# Substitutions in a minibinder against a mycobacterial DUF222 protein

Target, a DUF222 domain-containing protein from Mycobacteriales (possibly a single domain of it): MTLIMNKQLAWELADQLGADMSDEERTAVFVTLGSGDHTAAIHRLINIATKCRHSLPIGTAKRFHAWAHAHHLQDRYAQILARIEAACITEAGLMHEARDGVRATDL

Starting minibinder, 71 residues: MKEEIKRLIREFEEVLKTFDLEAAEKLFRKVDRFYHENKDKMSEEEKSIVRSLLIAIASHIEKIRKRRRSQ

Here is the predicted structure of the unmutated complex.
């Protein structure tokens, strides 16, 4: 169960970052994925995303947030996790505003 | 998708015969682009094969780079 979540998240992050990785970074990520050390792959990918200031889709960010908490990494990723939490609050607010606007229009 | 994947594998078999870093890196970018453009249309088996190919090319690239550093 936990091993499957690590693999899925590692590959999801690799898929999202694609073009933002240098040739050297991409090669290292795929070698790490090939070794089966998906936790190390996730760390590499998050470091790359932070360096490139890459905006992850909120769904991917939520899965990383869940992963970090499941692995007790809250201290290591405190700033990133706080940003994800803030983004989740903003998304919820925007969805409520859009839904309310749609109801008004339908009248 | 099956025929294109077979063609990419054959290209890698040719790259494996040499220690040409530029050819290996070019193929890695080609397979990576193919994966990203087509992954939503691939079966799980096809994705697994292409992911394994990406890993194999990356490993070959690292072997070439290590050999050059030793020389």

The site on the target is largely helical. W11, T27, F30, V31 and G34 form a mostly nonpolar surface, accompanied by the charged residues D15, D23, E24 and R26. The binder meets it with helix 2, which mainly faces the charges, and helix 3, which mainly faces the nonpolar surface.

All structures and effects on binding are computed predictions, not measurements. Each candidate is made from and compared with the working design, meaning the best design up to that point. Substitutions always refer to the binder.

## 1. H36R

The H36R variant's predicted affinity rises above that of the starting design. On helix 2, histidine rests against target D15 and hydrogen-bonds to its backbone. Arginine instead lies against target G18, near the like-charged R26, and binder E62 loses its contact with target T27. A long side chain may suit the open surface over a glycine well enough to offset the repulsion. H36R is carried forward.

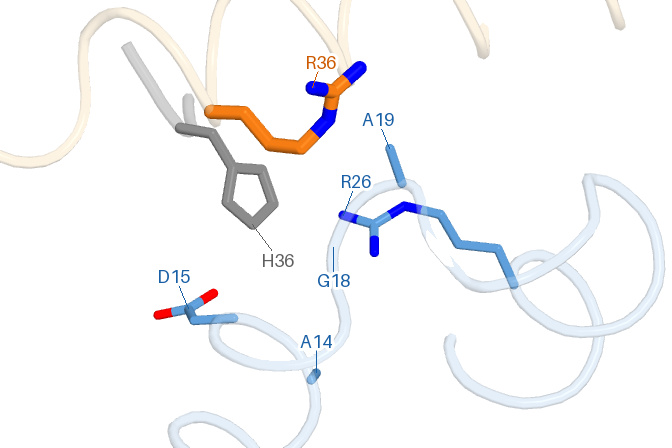
H36R, with the old side chain in gray, the new one in orange, and target residues including D15, G18 and R26 in blue. Dashes in these pictures mark polar contacts in a single prediction; the text counts only contacts that most of the models share.

## 2. E62D

Relative to the working design, E62D is predicted to bind about the same. Glutamate on helix 3 only grazes target V31, whereas the shorter aspartate settles against it. An acidic group probably gains little from a nonpolar neighbor. E62 is retained.

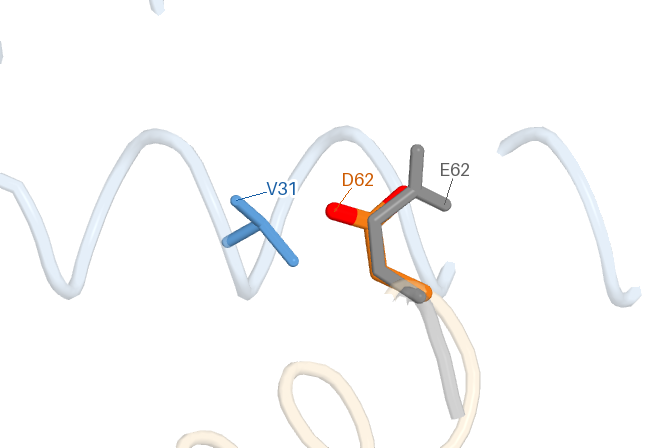
E62D beside target V31.

## 3. R29E

Weaker binding is computed for R29E. Arginine on helix 2 lies against target D23 and forms a salt bridge with it. Glutamate puts a negative charge beside the same aspartate, so the loss plausibly reflects attraction turned into repulsion. R29 stays.

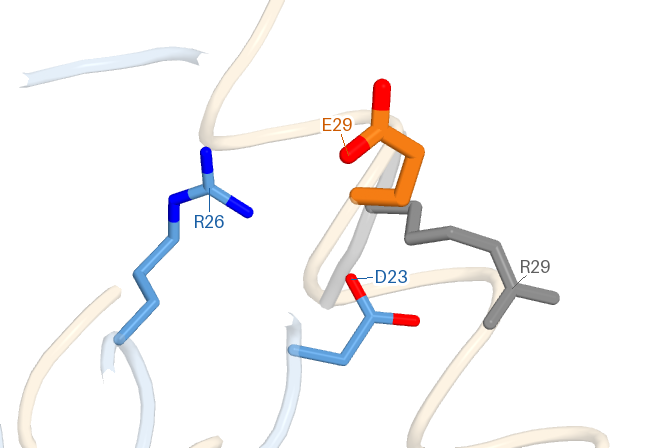
R29E with target D23 and R26.

## 4. L54W

The L54W variant's predicted affinity sinks far below that of the working design. Leucine on helix 3 sits against the ring of target F30. The variant cannot be placed reliably on the target, so its contacts are unknown, but the indole may be too large for this space. The substitution is dropped.

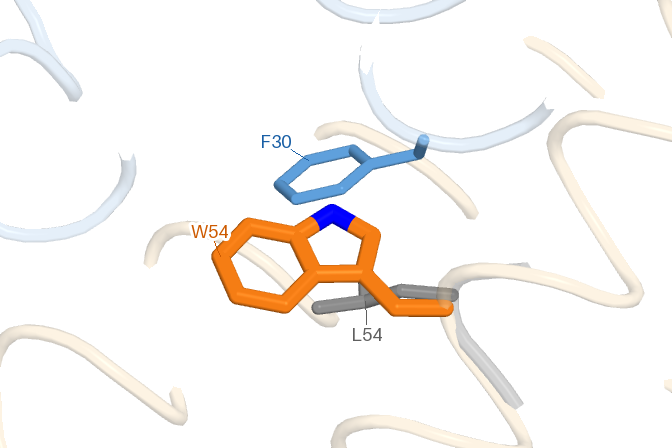
L54W with target F30.

## 5. I55W

Relative to the working design, I55W is expected to bind far worse. Isoleucine on helix 3 fits against target W11, F30 and G34, while tryptophan yields no dependable binding arrangement. The helices probably approach closely at the target glycine, leaving little room for a bulky ring. I55 is kept.

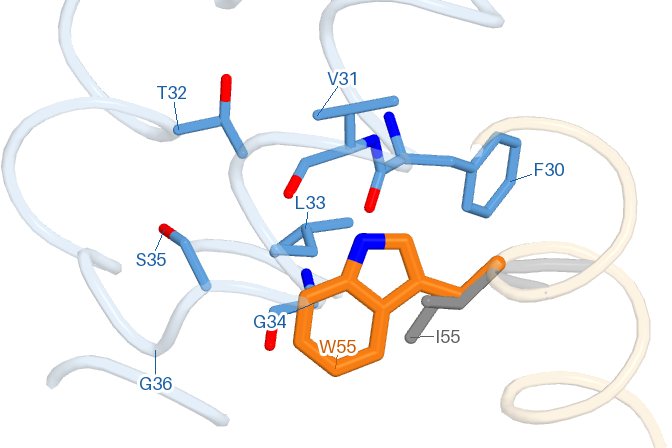
I55W, laid onto the earlier design's pose, with target residues F30 through G36.

## 6. R51K

Much weaker binding is computed for R51K. Arginine on helix 3 lies against target W11 and forms a salt bridge with D15, and lysine keeps only the W11 contact. Binder Y35 also loses its hydrogen bond to target D15, while binder K39 exchanges packing against D15 for a salt bridge. Positive charge alone appears insufficient, and arginine's flat guanidinium group may fit this corner better. R51 remains.

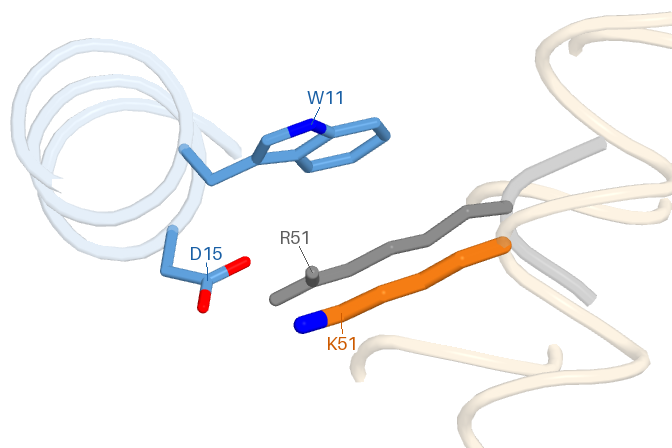
R51K with target W11 and D15.

## 7. D32Y and I55F

With D32Y and I55F together, predicted affinity falls far below that of the working design. On helix 2, tyrosine gives up the aspartate's salt bridge to target R26, instead touching G18, R26 and F30 and hydrogen-bonding to the A14 backbone. Phenylalanine at 55 keeps target G34 but trades W11 and F30 for V31. Binder R36 leaves target G18 and R26, and binder R51 loses its bridge to D15. The larger rings may disturb the fit, although neither can be blamed alone. Both are discarded.

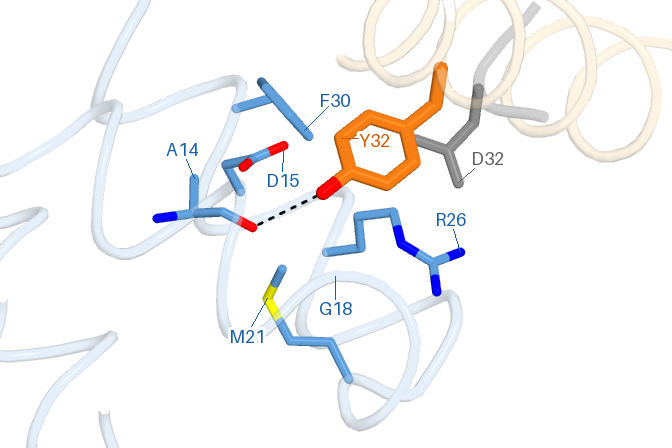
D32Y with target residues including A14, G18, R26 and F30.

## 8. L54W and A58G

Relative to the working design, L54W with A58G is predicted to bind far worse. The original leucine and alanine on helix 3 touch target F30 and T27, respectively, and no trustworthy complex emerges for the variant. L54W was already very unfavorable alone, and removing a methyl group one turn away does not rescue it. Neither is kept.

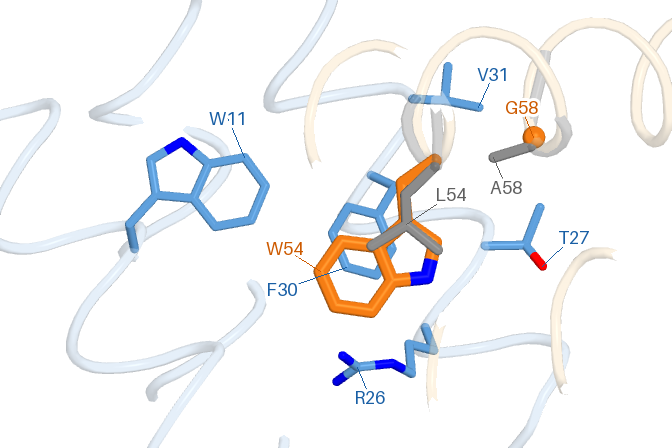
L54W and A58G, laid onto the earlier design's pose, with target residues including W11, T27 and F30.

## 9. R51E

Much weaker binding is computed for R51E. Arginine contacts target W11 and pairs with D15, but the glutamate variant's placement is too uncertain to assign contacts. Repulsion from D15 is plausible, though the lysine result suggests that losing arginine's shape matters too. The working design is unchanged.

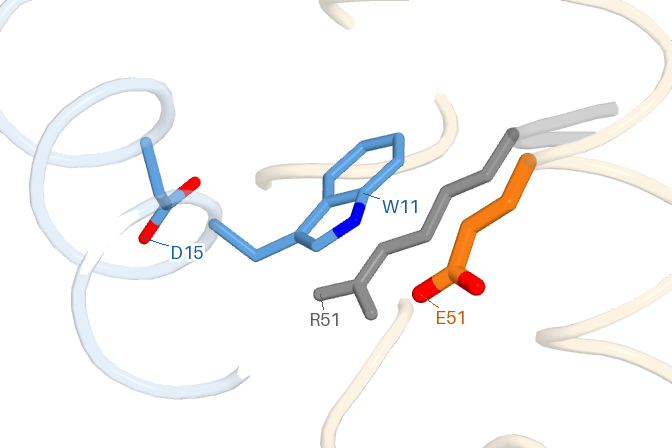
R51E with target W11 and D15.

## 10. F28L

The F28L variant's predicted affinity rises above that of the working design. Both side chains reach from helix 2 to target R26 and F30. With leucine, binder D32 also touches F30, and binder E25 comes against target D23 despite their like charges. Target D15 loses its hydrogen bond from binder Y35 and its salt bridge from R51, so that bridge appears dispensable here. The smaller nonpolar residue may let helix 2 seat more comfortably, although these mixed changes do not settle the cause. F28L joins H36R in the working design.

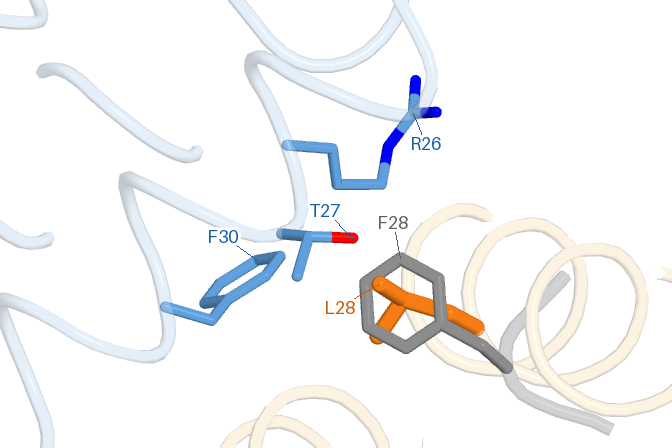
F28L with target R26, T27 and F30.

## 11. R65Y

Relative to the working design, R65Y is expected to bind about equally well. Arginine on helix 3 brushes target D23, E24 and T27, whereas tyrosine makes a firmer contact with T27 alone. This seems to be an even exchange, and R65 is retained.

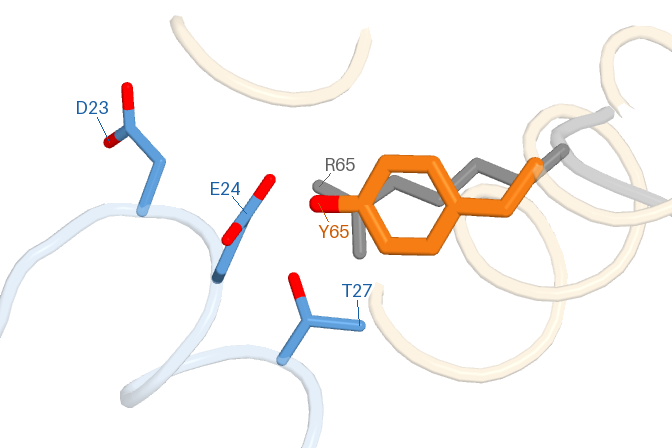
R65Y with target D23, E24 and T27.

## 12. K66I

Essentially unaltered binding is computed for K66I. Neither lysine nor isoleucine at this helix 3 position makes a persistent contact with the target, which probably explains why removing the charge matters so little. K66 stays.

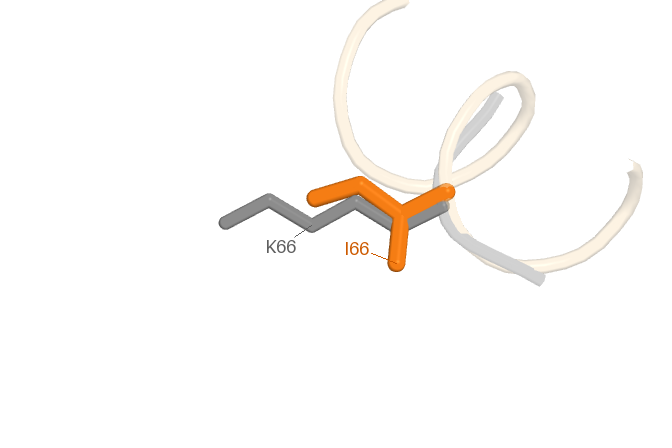
K66I, with no target residue close enough to be drawn.

## 13. R29E and A58G

With R29E and A58G, predicted affinity sinks far below that of the working design. The salt bridge to target D23 again becomes a like-charge pairing. Alanine at 58 rests on target T27 and F30, whereas glycine only skims F30, V31 and G34. The binder shifts: its L28 moves from target R26 to T27, E25 leaves D23, I55 reaches L33, and R51 regains its bridge to D15. Glycine may add to the harm of R29E through lost packing and a less stable helix, but R29E alone was tried on an earlier working design. Neither is adopted.

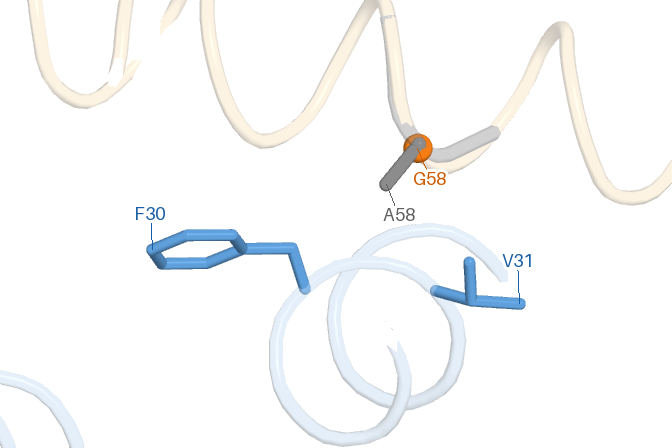
A58G with target F30 and V31, the old binder laid onto the new pose.

## 14. E62Y

Relative to the working design, E62Y is predicted to bind about the same. Glutamate scarcely reaches target T27 and V31, while tyrosine lies against V31 and S35. The binder repositions, with its L28 moving from target R26 to T27 and E25 leaving D23. Binder Y35 gains a hydrogen bond to D15, and binder R36 touches R26. Gains and losses may cancel, and E62 is kept.

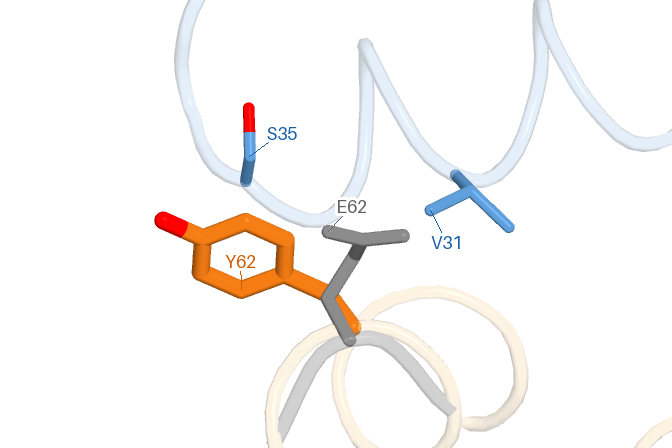
E62Y with target V31 and S35, the old binder laid onto the new pose.

## 15. L54P

Much weaker binding is computed for L54P. Proline keeps leucine's contact with target F30 and adds W11. Binder Y35 gains contacts with W11 and D15, while binder L28 moves from target R26 to T27 and E25 leaves D23. These contacts do not explain so large a loss. A likelier cause is that proline, lacking a backbone amide hydrogen, distorts helix 3. L54 remains.

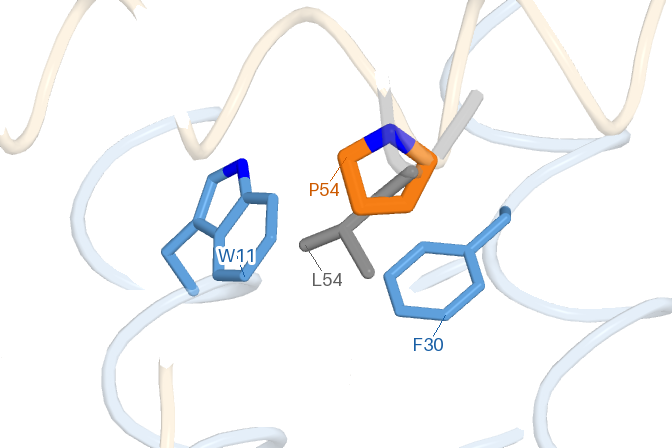
L54P with target W11 and F30.

## 16. E25N and R67W

With E25N and R67W, predicted affinity rises above that of the working design. Asparagine on helix 2 preserves glutamate's contact with target D23 without its negative charge. Position 67 on helix 3 has no lasting target contact as either arginine or tryptophan. Relief of repulsion is a plausible explanation, but neither substitution is tested alone. Both are carried forward.

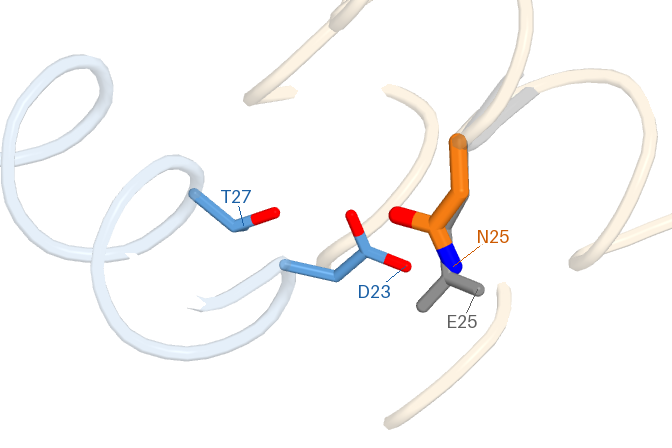
E25N with target D23 and T27.

## 17. N25D and R29N

Relative to the working design, N25D with R29N is expected to bind far worse. Aspartate at 25 replaces a neutral contact with a like charge near target D23. Asparagine at 29 hydrogen-bonds to target D23 and R26 but cannot supply arginine's salt bridge. Together they probably make this part of helix 2 too negative for D23, though their separate shares are unknown. Both are dropped.

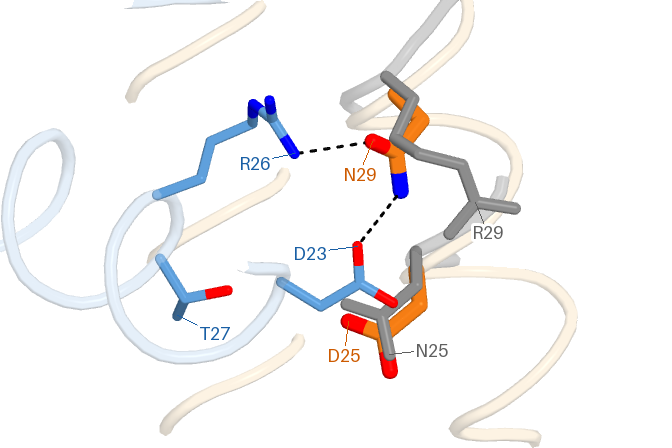
N25D and R29N with target D23, R26 and T27.

## 18. R36Q

Weaker binding is computed for R36Q. Arginine lies against target D15 and G18, whereas glutamine makes only glancing contact with A14, D15, G18 and A19. Binder K39 also loses its salt bridge to D15. Arginine's reach again appears to outweigh the cost of sitting near target R26, and R36 is retained.

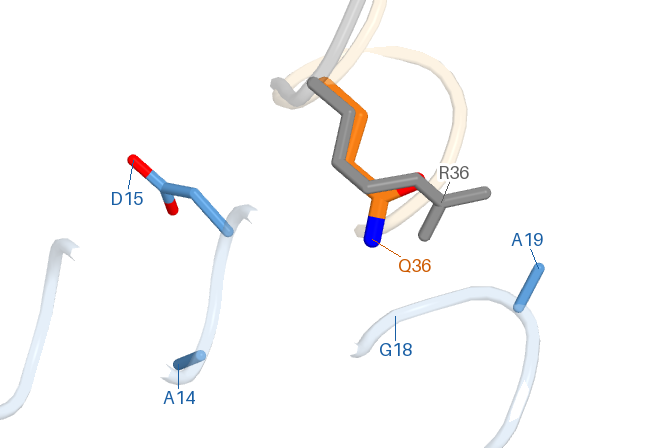
R36Q with target A14, D15, G18 and A19.

## 19. L54I and I61Q

With L54I and I61Q, predicted affinity falls far below that of the working design. Isoleucine at 54 keeps target F30 and adds W11. Glutamine at 61 keeps the contact with target T27 and adds a hydrogen bond to it, while binder R65 loses touch with target E24. The contacts offer no clear explanation. Altered branching at 54 or partial burial of a polar amide at 61 could contribute, and the two cannot be separated. Neither is adopted.

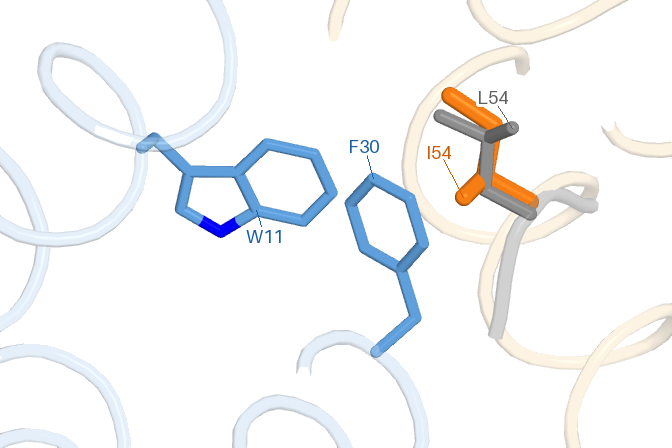
L54I with target W11 and F30.

## The final design

The best design is candidate 16, which carries E25N, F28L, H36R and R67W. It is predicted to bind far better than the starting design, and its interface is modelled with confidence.

Final sequence: MKEEIKRLIREFEEVLKTFDLEAANKLLRKVDRFYRENKDKMSEEEKSIVRSLLIAIASHIEKIRKWRRSQ

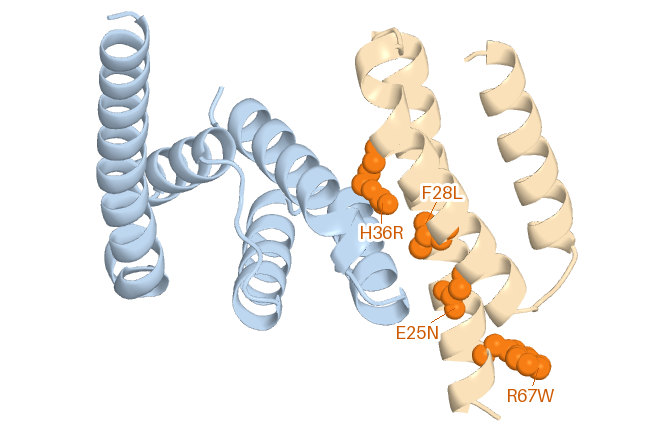
The final complex, with the target in pale blue, the binder in pale orange, and side chains that differ from the start as orange spheres.

## What this target wants from a binder

The predictions favor a core of modestly sized aliphatic side chains. Binder L28, L54 and A58 surround target F30, I55 meets W11 and G34, and A58 and I61 cover T27. Leucine is preferred to phenylalanine at 28. Tryptophan at 54 or 55 and proline at 54 are best avoided. D32Y, L54I, I55F, A58G and I61Q occur only in strongly disfavored pairs, so their individual effects remain uncertain.

Around this core, the predictions favor mostly complementary charges. Target D23 is best met by binder R29 with a neutral residue such as N25 alongside, avoiding acidic side chains. Target R26 pairs with binder D32, and target D15 with binder K39. Arginine is preferred at 36, over target D15 and G18, and at 51, against target W11, where even lysine is a poor replacement.

The single substitutions tried at binder positions 62, 65 and 66 leave predicted binding about level. Added contacts there bring no clear benefit, and the predictions instead favor a well-fitted core on intact helices, bordered by suitable charges.